The starting design is a nanobody set against a RelE/ParE family toxin of a type II toxin-antitoxin system from Trichonephila, possibly a single domain of that protein.

Target: MYTIVYAKTARDIFSNLCGRQKDHLELTKEKLVEDPYRHSKPLKGKDHKGVRSARFGRHRILLRVDQEMSQVTIVGGDDRGRVYLH

Starting nanobody: QVQLVESGGGSVQAGGSLRLSCAASGSTFTLLEVGWFRQAPGKEREGVAALDAIDGDTYYADSVKGRFTVSLDNAKNTVYLQMNSLKPEDTALYYCAAVYVDLSNEDNYRPYFYWGQGTQVTVSA

Structure prediction before any mutation:
């Protein structure tokens, strides 16, 4: 079981989510608590600084995993709606 | 900062094909998603095709399914839109768009969004 924390710079990244989107976020966070490696993928390219991506609907959580401390740190997020059709 | 350079627009007869390209350049970034939008005169801008750069999933507007294919060359950071069986109603200004993160910022991975300048596609009956 992992704990989830937000990096200081990421505290408000999902503050504009509503209703169903917020429920999706919380369900995805529950999966990350159980197994963050199974429920996320590393970013592409070189030197991604250990950052991983977990998708929920058309949105994205960017995170790092500290396995020794059993901690997931949310470091960013993405509202793919600006490019994403659905 | 990432720059997007579009090319490949032009004029073609109905039934023809065109391939649009969009090269993303800059340092220390990675793409999260890329896509194409279009705007015809007197109409609102609409999404055409999108690609999740992490998963490879693609999405298309119903009006272009089966005719258009979006792809990404990660090594070149170049997005393509292959447009086949073109129709006059495909006439529009086509915009490349990207969502990316700056890899140089270890403590803040907020996504940035950027549009290209657009490339004109004209399809004659």
């Amino acid at each position: 079981m992992y704990t989830i924390v937000y990096a200081k710079t990421a505290r408000d990244i999902f503050s504009n989510l509503c209703g169903r989107q917020k429920d999706h976020l919380e369900l995805t966070k529950e999966k990350l608590v159980e197994d963050p490696y199974r429920h996320s993928k590393p970013l592409k390219g070189k030197d991604h600084k250990g950052v991983r991506s977990a998708r929920f609907g058309r949105h994205r959580i960017l995170l790092r995993v500290d396995q020794e401390m059993s901690q997931v740190t949310i470091v960013g997020g993405d509202d793919r709606g600006r490019v994403y059709l659905h | 900062q990432v720059q997007l350079v579009e090319s490949g627009g032009g004029s073609v007869q109905a039934g023809g094909s065109l391939r649009l390209s969009c090269a993303a350049s800059g340092s220390t970034f990675t793409l999260l998603e890329v896509g194409w939008f279009r705007q015809a005169p007197g109409k609102e801008r609409e999404g055409v095709a999108a690609l999740d750069a992490i998963d490879g999933d693609t999405y298309y507007a119903d009006s272009v399914k089966g005719r258009f294919t979006v792809s990404l060359d990660n090594a070149k950071n170049t997005v393509y839109l292959q447009m086949n069986s073109l129709k006059p109603e495909d006439t529009a200004l086509y915009y490349c768009a990207a969502v990316y993160v700056d890899l140089s910022n270890e403590d803040n991975y907020r996504p940035y969004f950027y549009w290209g300048q657009g490339t004109q596609v004209t399809v004659s009956a």

Residues are numbered sequentially along each chain, not by an antibody scheme. All structures and effects on binding described here are computed, not measured.

The nanobody uses all three CDR loops. In CDR1, Thr30 lies against the target's Leu43 and Leu32 against its Arg60. In CDR2, Asp52, Asp55 and Asp57 form salt bridges with the target's Arg55, and Asp52 also reaches its Arg60. In CDR3, Tyr109 rests on the target's Lys49, Val51 and Val75. Several binder side chains, including framework Phe37, surround the target's Val83.

Round 1 changes Thr30 to Ile, Ile54 to Val and Tyr112 to Lys. The variant is predicted to bind more tightly and becomes the incumbent. Thr30 touched the target's Leu43 and hydrogen bonded to its Lys44 backbone. Ile30 gives up that bond but spreads across Leu43, Lys44, Gly45 and His48, suggesting that this loop welcomes a nonpolar side chain. Position 54 trades packing on the target's Lys41 and Leu43 for contact with Ser53 and a backbone hydrogen bond to Lys44. Position 112 makes no lasting contact either way. No single change can claim the gain.

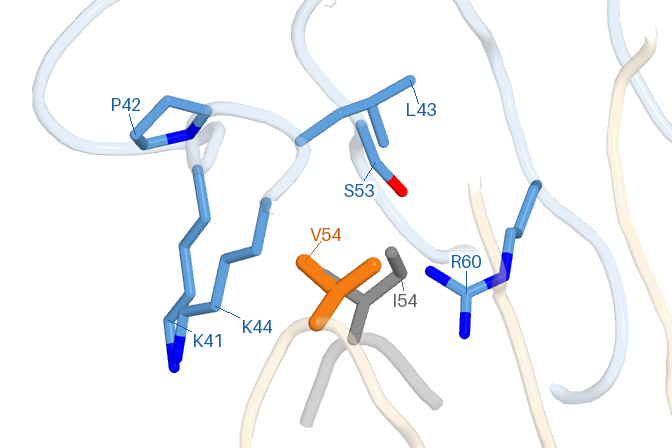
Ile54 to Val near the target's Lys41, Leu43, Lys44 and Ser53, with the old side chain gray, the new one orange and target residues blue. Only one of the repeated predictions is pictured each time, with dashes for its possible hydrogen bonds; the description keeps to bonds found in a majority of the models.

Round 2 tries Ile30 to Lys, Leu32 to Asp and Val34 to Trp. Predicted affinity falls sharply. The model cannot place this variant reliably, so only the old contacts can guide us. Ile30 and Leu32 both covered the target's Leu43, and charged replacements probably suit that nonpolar side chain poorly. Val34 had no stable contact with the target.

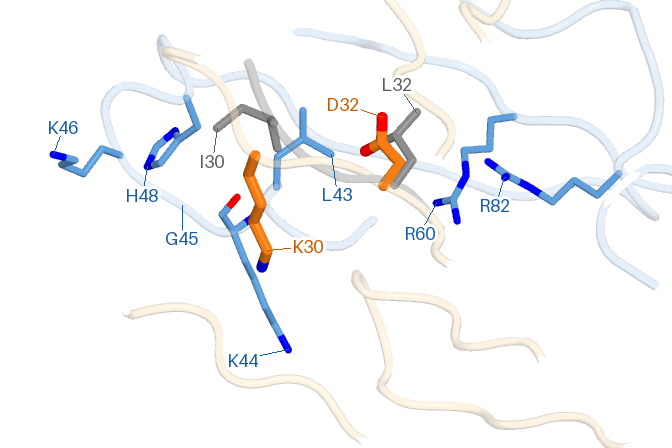
Ile30 to Lys and Leu32 to Asp, overlaid on the incumbent's pose near the target's Leu43, His48 and Arg60.

In round 3, Leu32 goes to Val, Leu103 to Val and Tyr109 to Lys. By the model, the result is far less likely to bind, and its pose is uncertain. The valines shorten side chains that reached the target's Leu43 and Arg60 (from 32) and His48 and Lys49 (from 103). Tyr109 lay on the target's Val51 and Val75 and hydrogen bonded to Arg64, so lysine would remove a ring and bring positive charge near an arginine.

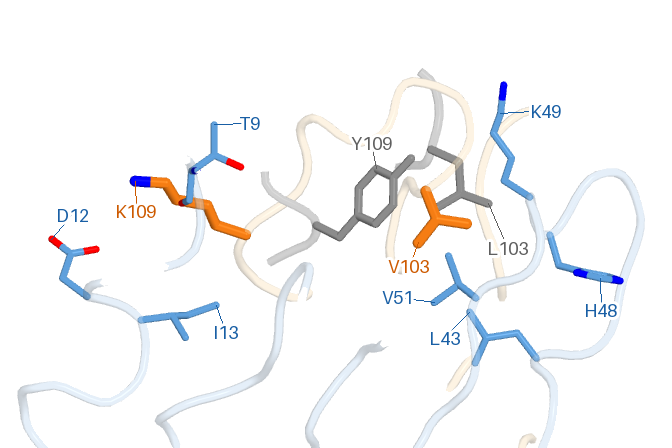
Tyr109 to Lys and Leu103 to Val, superimposed on the incumbent's pose near the target's His48, Lys49 and Val51.

Round 4 combines Ile30 to Lys, Leu32 to Val and Arg110 to Tyr. The set is computed to be strongly unfavorable, with no dependable pose. Both CDR1 contacts with the target's Leu43 are again altered, which may be the cause, but so is Arg110, which leaned on the target's Ile13.

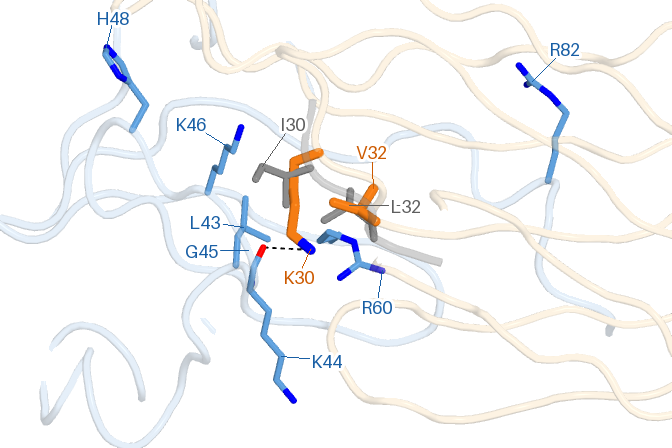
Ile30 to Lys and Leu32 to Val beside the target's Leu43, Lys44, His48 and Arg60.

Round 5 changes Glu33 to Ile, Leu103 to Tyr and Tyr109 to Arg. The variant is predicted to bind much more weakly and finds no convincing placement. Isoleucine cannot keep the salt bridge that Glu33 makes with the target's Arg82 in the incumbent. Arg109 would put positive charge near the target's Arg64, and Tyr103 might crowd its His48 and Lys49.

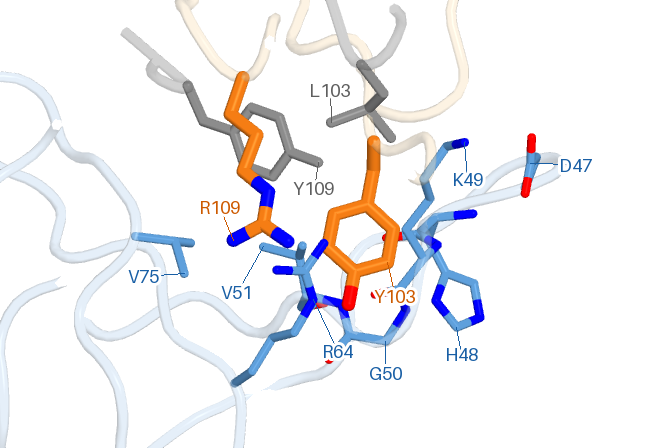
Tyr109 to Arg and Leu103 to Tyr, drawn on the incumbent's pose near the target's His48, Lys49, Val51 and Arg64.

Round 6 takes Asp52 to Gly, Asp55 to Trp and Val101 to Leu. Predicted affinity drops steeply, and no trustworthy pose emerges. Asp52 paired with the target's Arg55 and Arg60, and Asp55 with its Arg55, so stripping both acids plausibly leaves this basic patch short of partners. Val101 only grazed the target's Leu43 and Leu62.

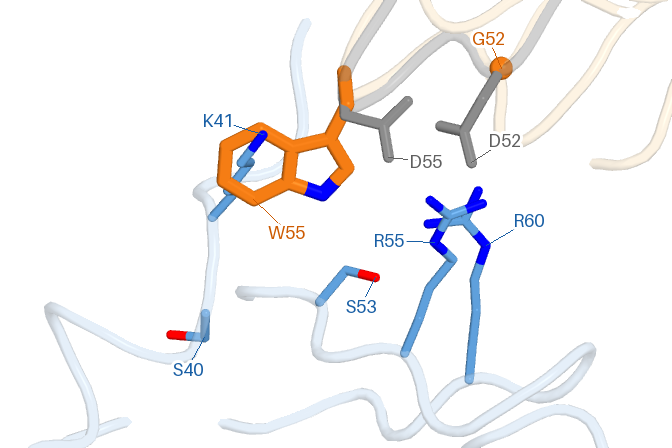
Asp55 to Trp and Asp52 to Gly, overlaid on the incumbent's pose near the target's Lys41, Arg55 and Arg60.

Round 7 brings Ile30 to Thr, Glu33 to His and Asp52 to Glu. Together they are computed to be highly unfavorable. Thr30 keeps only the target's Leu43 from the patch that isoleucine covered. His33 rests on the target's Val83 and Tyr84 in place of the Arg82 salt bridge. Glu52 still bridges to the target's Arg60 but merely packs against Arg55, hinting that an acid's length matters as well as its charge.

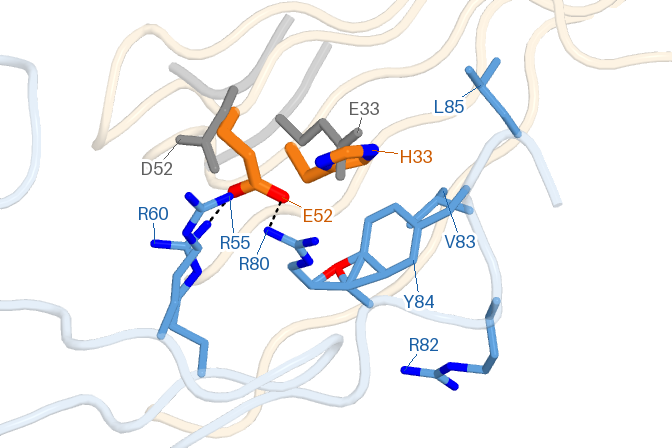
Glu33 to His and Asp52 to Glu among the target's Arg55, Arg60, Arg82, Val83 and Tyr84.

Round 8 changes Glu33 to Asp, Tyr59 to Asp and Phe113 to Leu. Predicted affinity rises, and this variant takes over as the incumbent. Where Glu33 paired with the target's Arg82, Asp33 pairs with its Arg55 and Arg60 and touches Val83. Position 59 gives up a hydrogen bond to the target's Arg55 and contact with His86 to lie against Leu85. Leu113 brushes the target's Val83, where Phe113 had no regular contact. More negative charge around the arginines is a plausible explanation, though no change is tested alone.

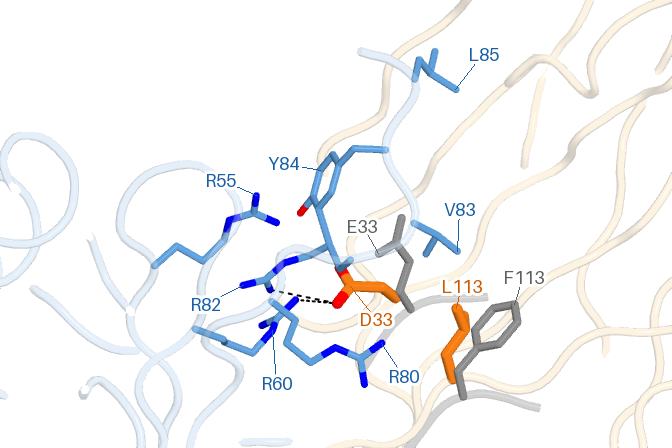
Glu33 to Asp and Phe113 to Leu near the target's Arg55, Arg60, Arg82 and Val83.

In round 9, Gly35 becomes Pro, Ala97 becomes Leu and Tyr109 becomes Asn. The model makes this variant less likely to bind. The nanobody shifts on the target. Asn109 hydrogen bonds to the target's Thr9 and Val75 backbone but loses the tyrosine's contacts with Val51 and Arg64. Positions 35 and 97 both skimmed the target's Val83; now Pro35 meets Tyr84 and Leu97 has no consistent partner. Binder Leu32 also leaves the target's Leu43. The new hydrogen bonds apparently do not repay the lost packing.

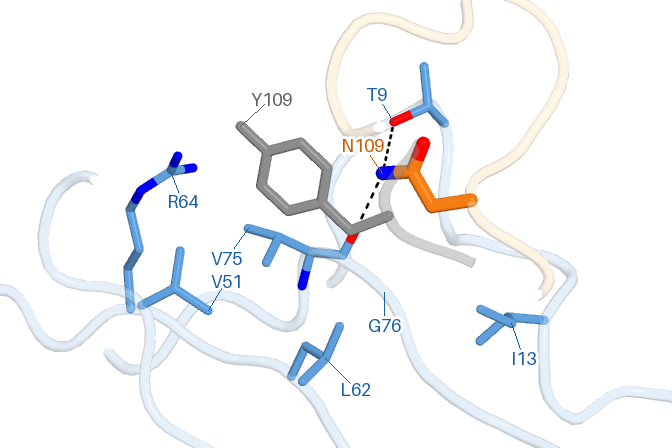
Tyr109 to Asn among the target's Thr9, Val51, Arg64 and Val75.

Round 10 tries Ala53 to Val, Asp55 to Ser and Arg110 to Ala. The variant is predicted to bind far more weakly. Position 53 just brushes the target's Lys44 before and after. Ser55 retains only a faint contact with the target's Lys41, and Ala110 no longer reaches its Ile13. These modest losses do not fully explain so large a fall.

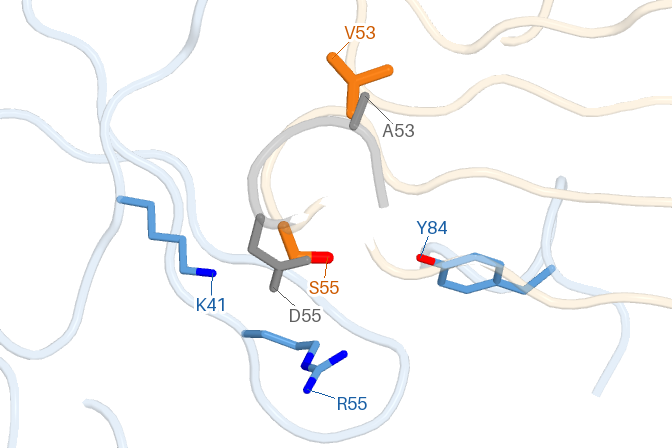
Asp55 to Ser and Ala53 to Val, shown with the target's Lys41, Arg55 and Tyr84.

Round 11 changes Leu32 to Trp, Glu106 to Asn and Tyr109 to Gln. Binding becomes much less likely, by the model, and the pose is unresolved. Tryptophan may be too bulky for the place Leu32 held against the target's Leu43 and Arg60, and glutamine offers no ring to cover its Val51 and Val75. Glu106 had only a glancing contact with the target's Thr9.

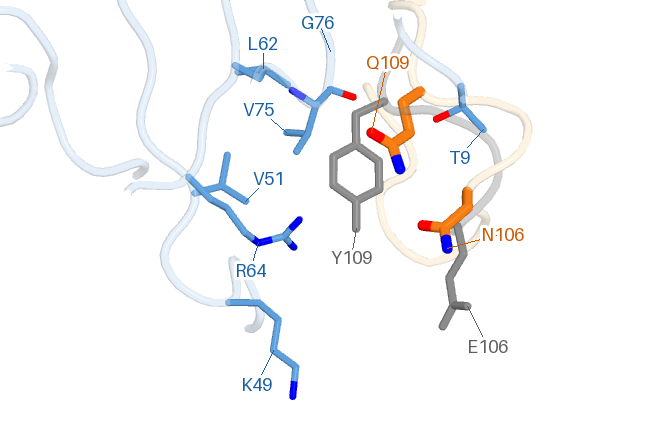
Tyr109 to Gln and Glu106 to Asn near the target's Thr9, Val51, Arg64 and Val75.

Round 12 takes Phe29 to Ser, Val34 to Ala and Asp57 to Tyr. The combination is computed to be favorable and is carried forward as the incumbent. Positions 29 and 57 have no persistent target contact before or after, and position 34 still just grazes the target's Val83. Binder Val54 gains packing on the target's Arg60, but the contacts otherwise leave the improvement unexplained.

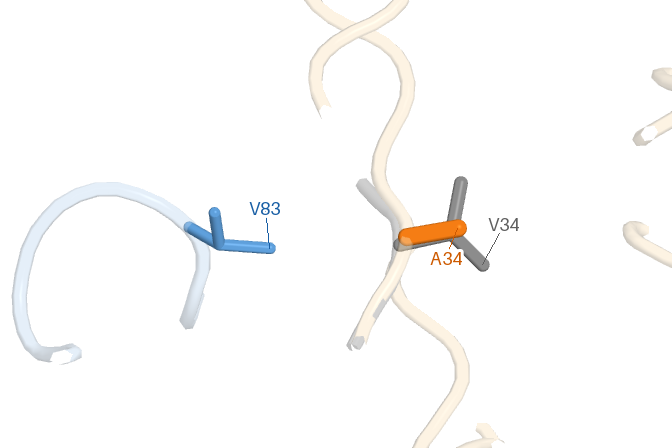
Val34 to Ala beside the target's Val83.

Round 13 combines Ala34 to Phe, Val54 to Lys and Leu113 to Ser. Predicted affinity falls a long way, and the model settles on no pose. Lys54 would place positive charge where valine lay against the target's Arg60, and serine would probably lose the packing Leu113 now makes on its Arg82. Phe34, like Trp34 earlier, may be too large for a site that scarcely touches the target.

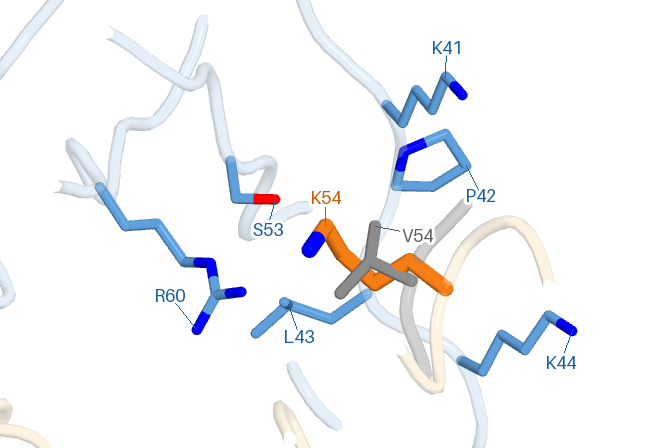
Val54 to Lys near the target's Lys41, Lys44 and Arg60.

Round 14 changes Leu32 to Thr, Gly35 to Leu and Asp55 to Tyr. The resulting design is predicted to bind more weakly. Thr32 keeps its packing and backbone hydrogen bond with the target's Arg60 but loses Leu43. Tyr55 keeps the target's Lys41 and adds contact with Arg55 and a hydrogen bond to the Ser53 backbone, at the cost of a negative charge. Position 35 still only skims the target's Val83, while binder Leu113 leaves its Arg82. Added contacts in one place need not offset losses elsewhere.

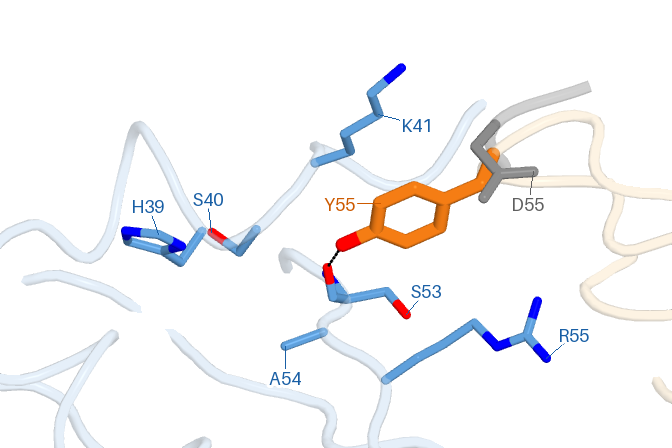
Asp55 to Tyr near the target's Lys41, Ser53 and Arg55.

In round 15, Asp52 goes to Asn, Val54 to Ile and Tyr109 to Ser. These changes are computed to be very unfavorable, leaving no credible pose. Asparagine keeps aspartate's shape without the charge that paired with the target's Arg55 and Arg60, and serine is too small to cover its Val51 and Val75. Ile54 was present in the starting design, making it a less obvious suspect.

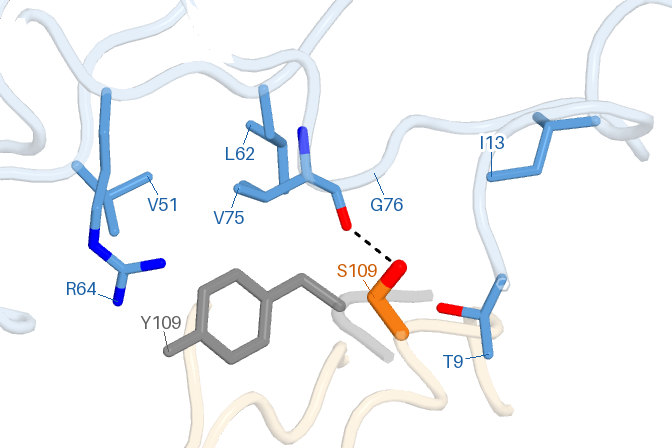
Tyr109 to Ser among the target's Val51, Arg64 and Val75.

Round 16 tries Asp33 to Gly, Asp55 to Glu and Tyr109 to Phe. The variant is far less likely to bind, by the model, and cannot be positioned with confidence. Glycine removes the salt bridge to the target's Arg60 and the hydrogen bond to Tyr84 that Asp33 makes in the incumbent. Phe109 keeps the ring but lacks the hydroxyl that probably bonded to the target's Arg64, while Glu55 lengthens the acid beside its Lys41. Their separate effects are unknown.

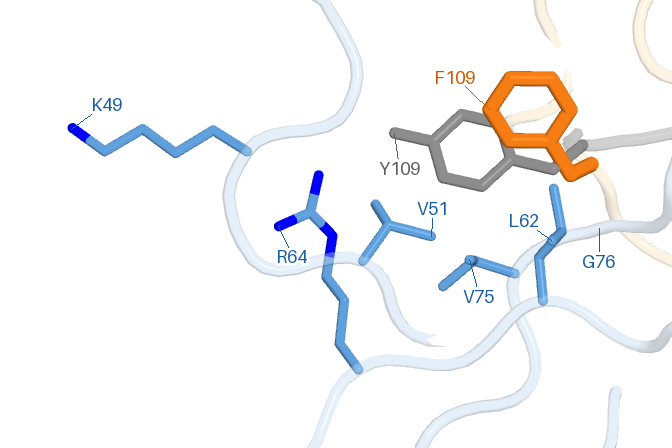
Tyr109 to Phe near the target's Val51, Arg64 and Val75.

The best design is the round 12 variant, which carries the changes from rounds 1, 8 and 12. It is predicted to bind much more tightly than the start, with a confidently modelled interface.

Final nanobody: QVQLVESGGGSVQAGGSLRLSCAASGSTSILLDAGWFRQAPGKEREGVAALDAVDGYTDYADSVKGRFTVSLDNAKNTVYLQMNSLKPEDTALYYCAAVYVDLSNEDNYRPKLYWGQGTQVTVSA

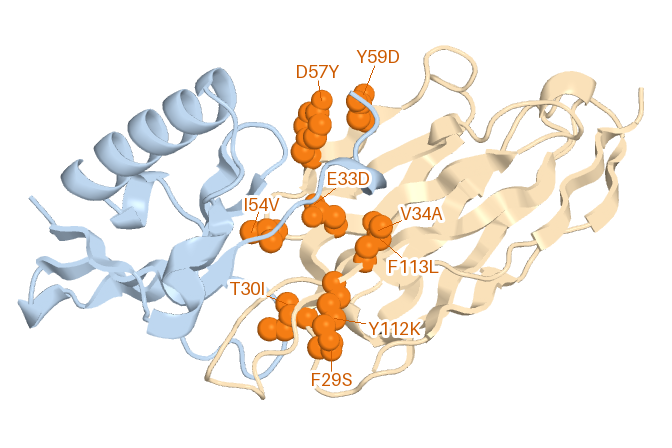
The final complex, with the target pale blue, the binder pale orange and side chains that differ from the start as orange spheres.

Since changes always came in groups, what the predictions favor at each position remains an inference. They favor short acids at binder positions 33 and 52, facing the target's basic patch of Arg55 and Arg60, with Asp55 kept beside its Lys41. They favor medium-sized nonpolar side chains, Ile30 and Leu32, over the target's Leu43, and a compact Val54 against its Arg60. In CDR3 they favor Tyr109, which covers the target's Val51 and Val75 and hydrogen bonds to Arg64; every variant replacing it fared worse. Binder Leu103, Arg110 and Leu113 add packing on the target's His48, Ile13 and Arg82 respectively, and Phe37 and Val99 cover its Val83.

The predictions argue against removing the acids, putting positive charge at binder positions 30, 54 or 109, shortening or enlarging Leu32, and introducing a bulky ring at position 34.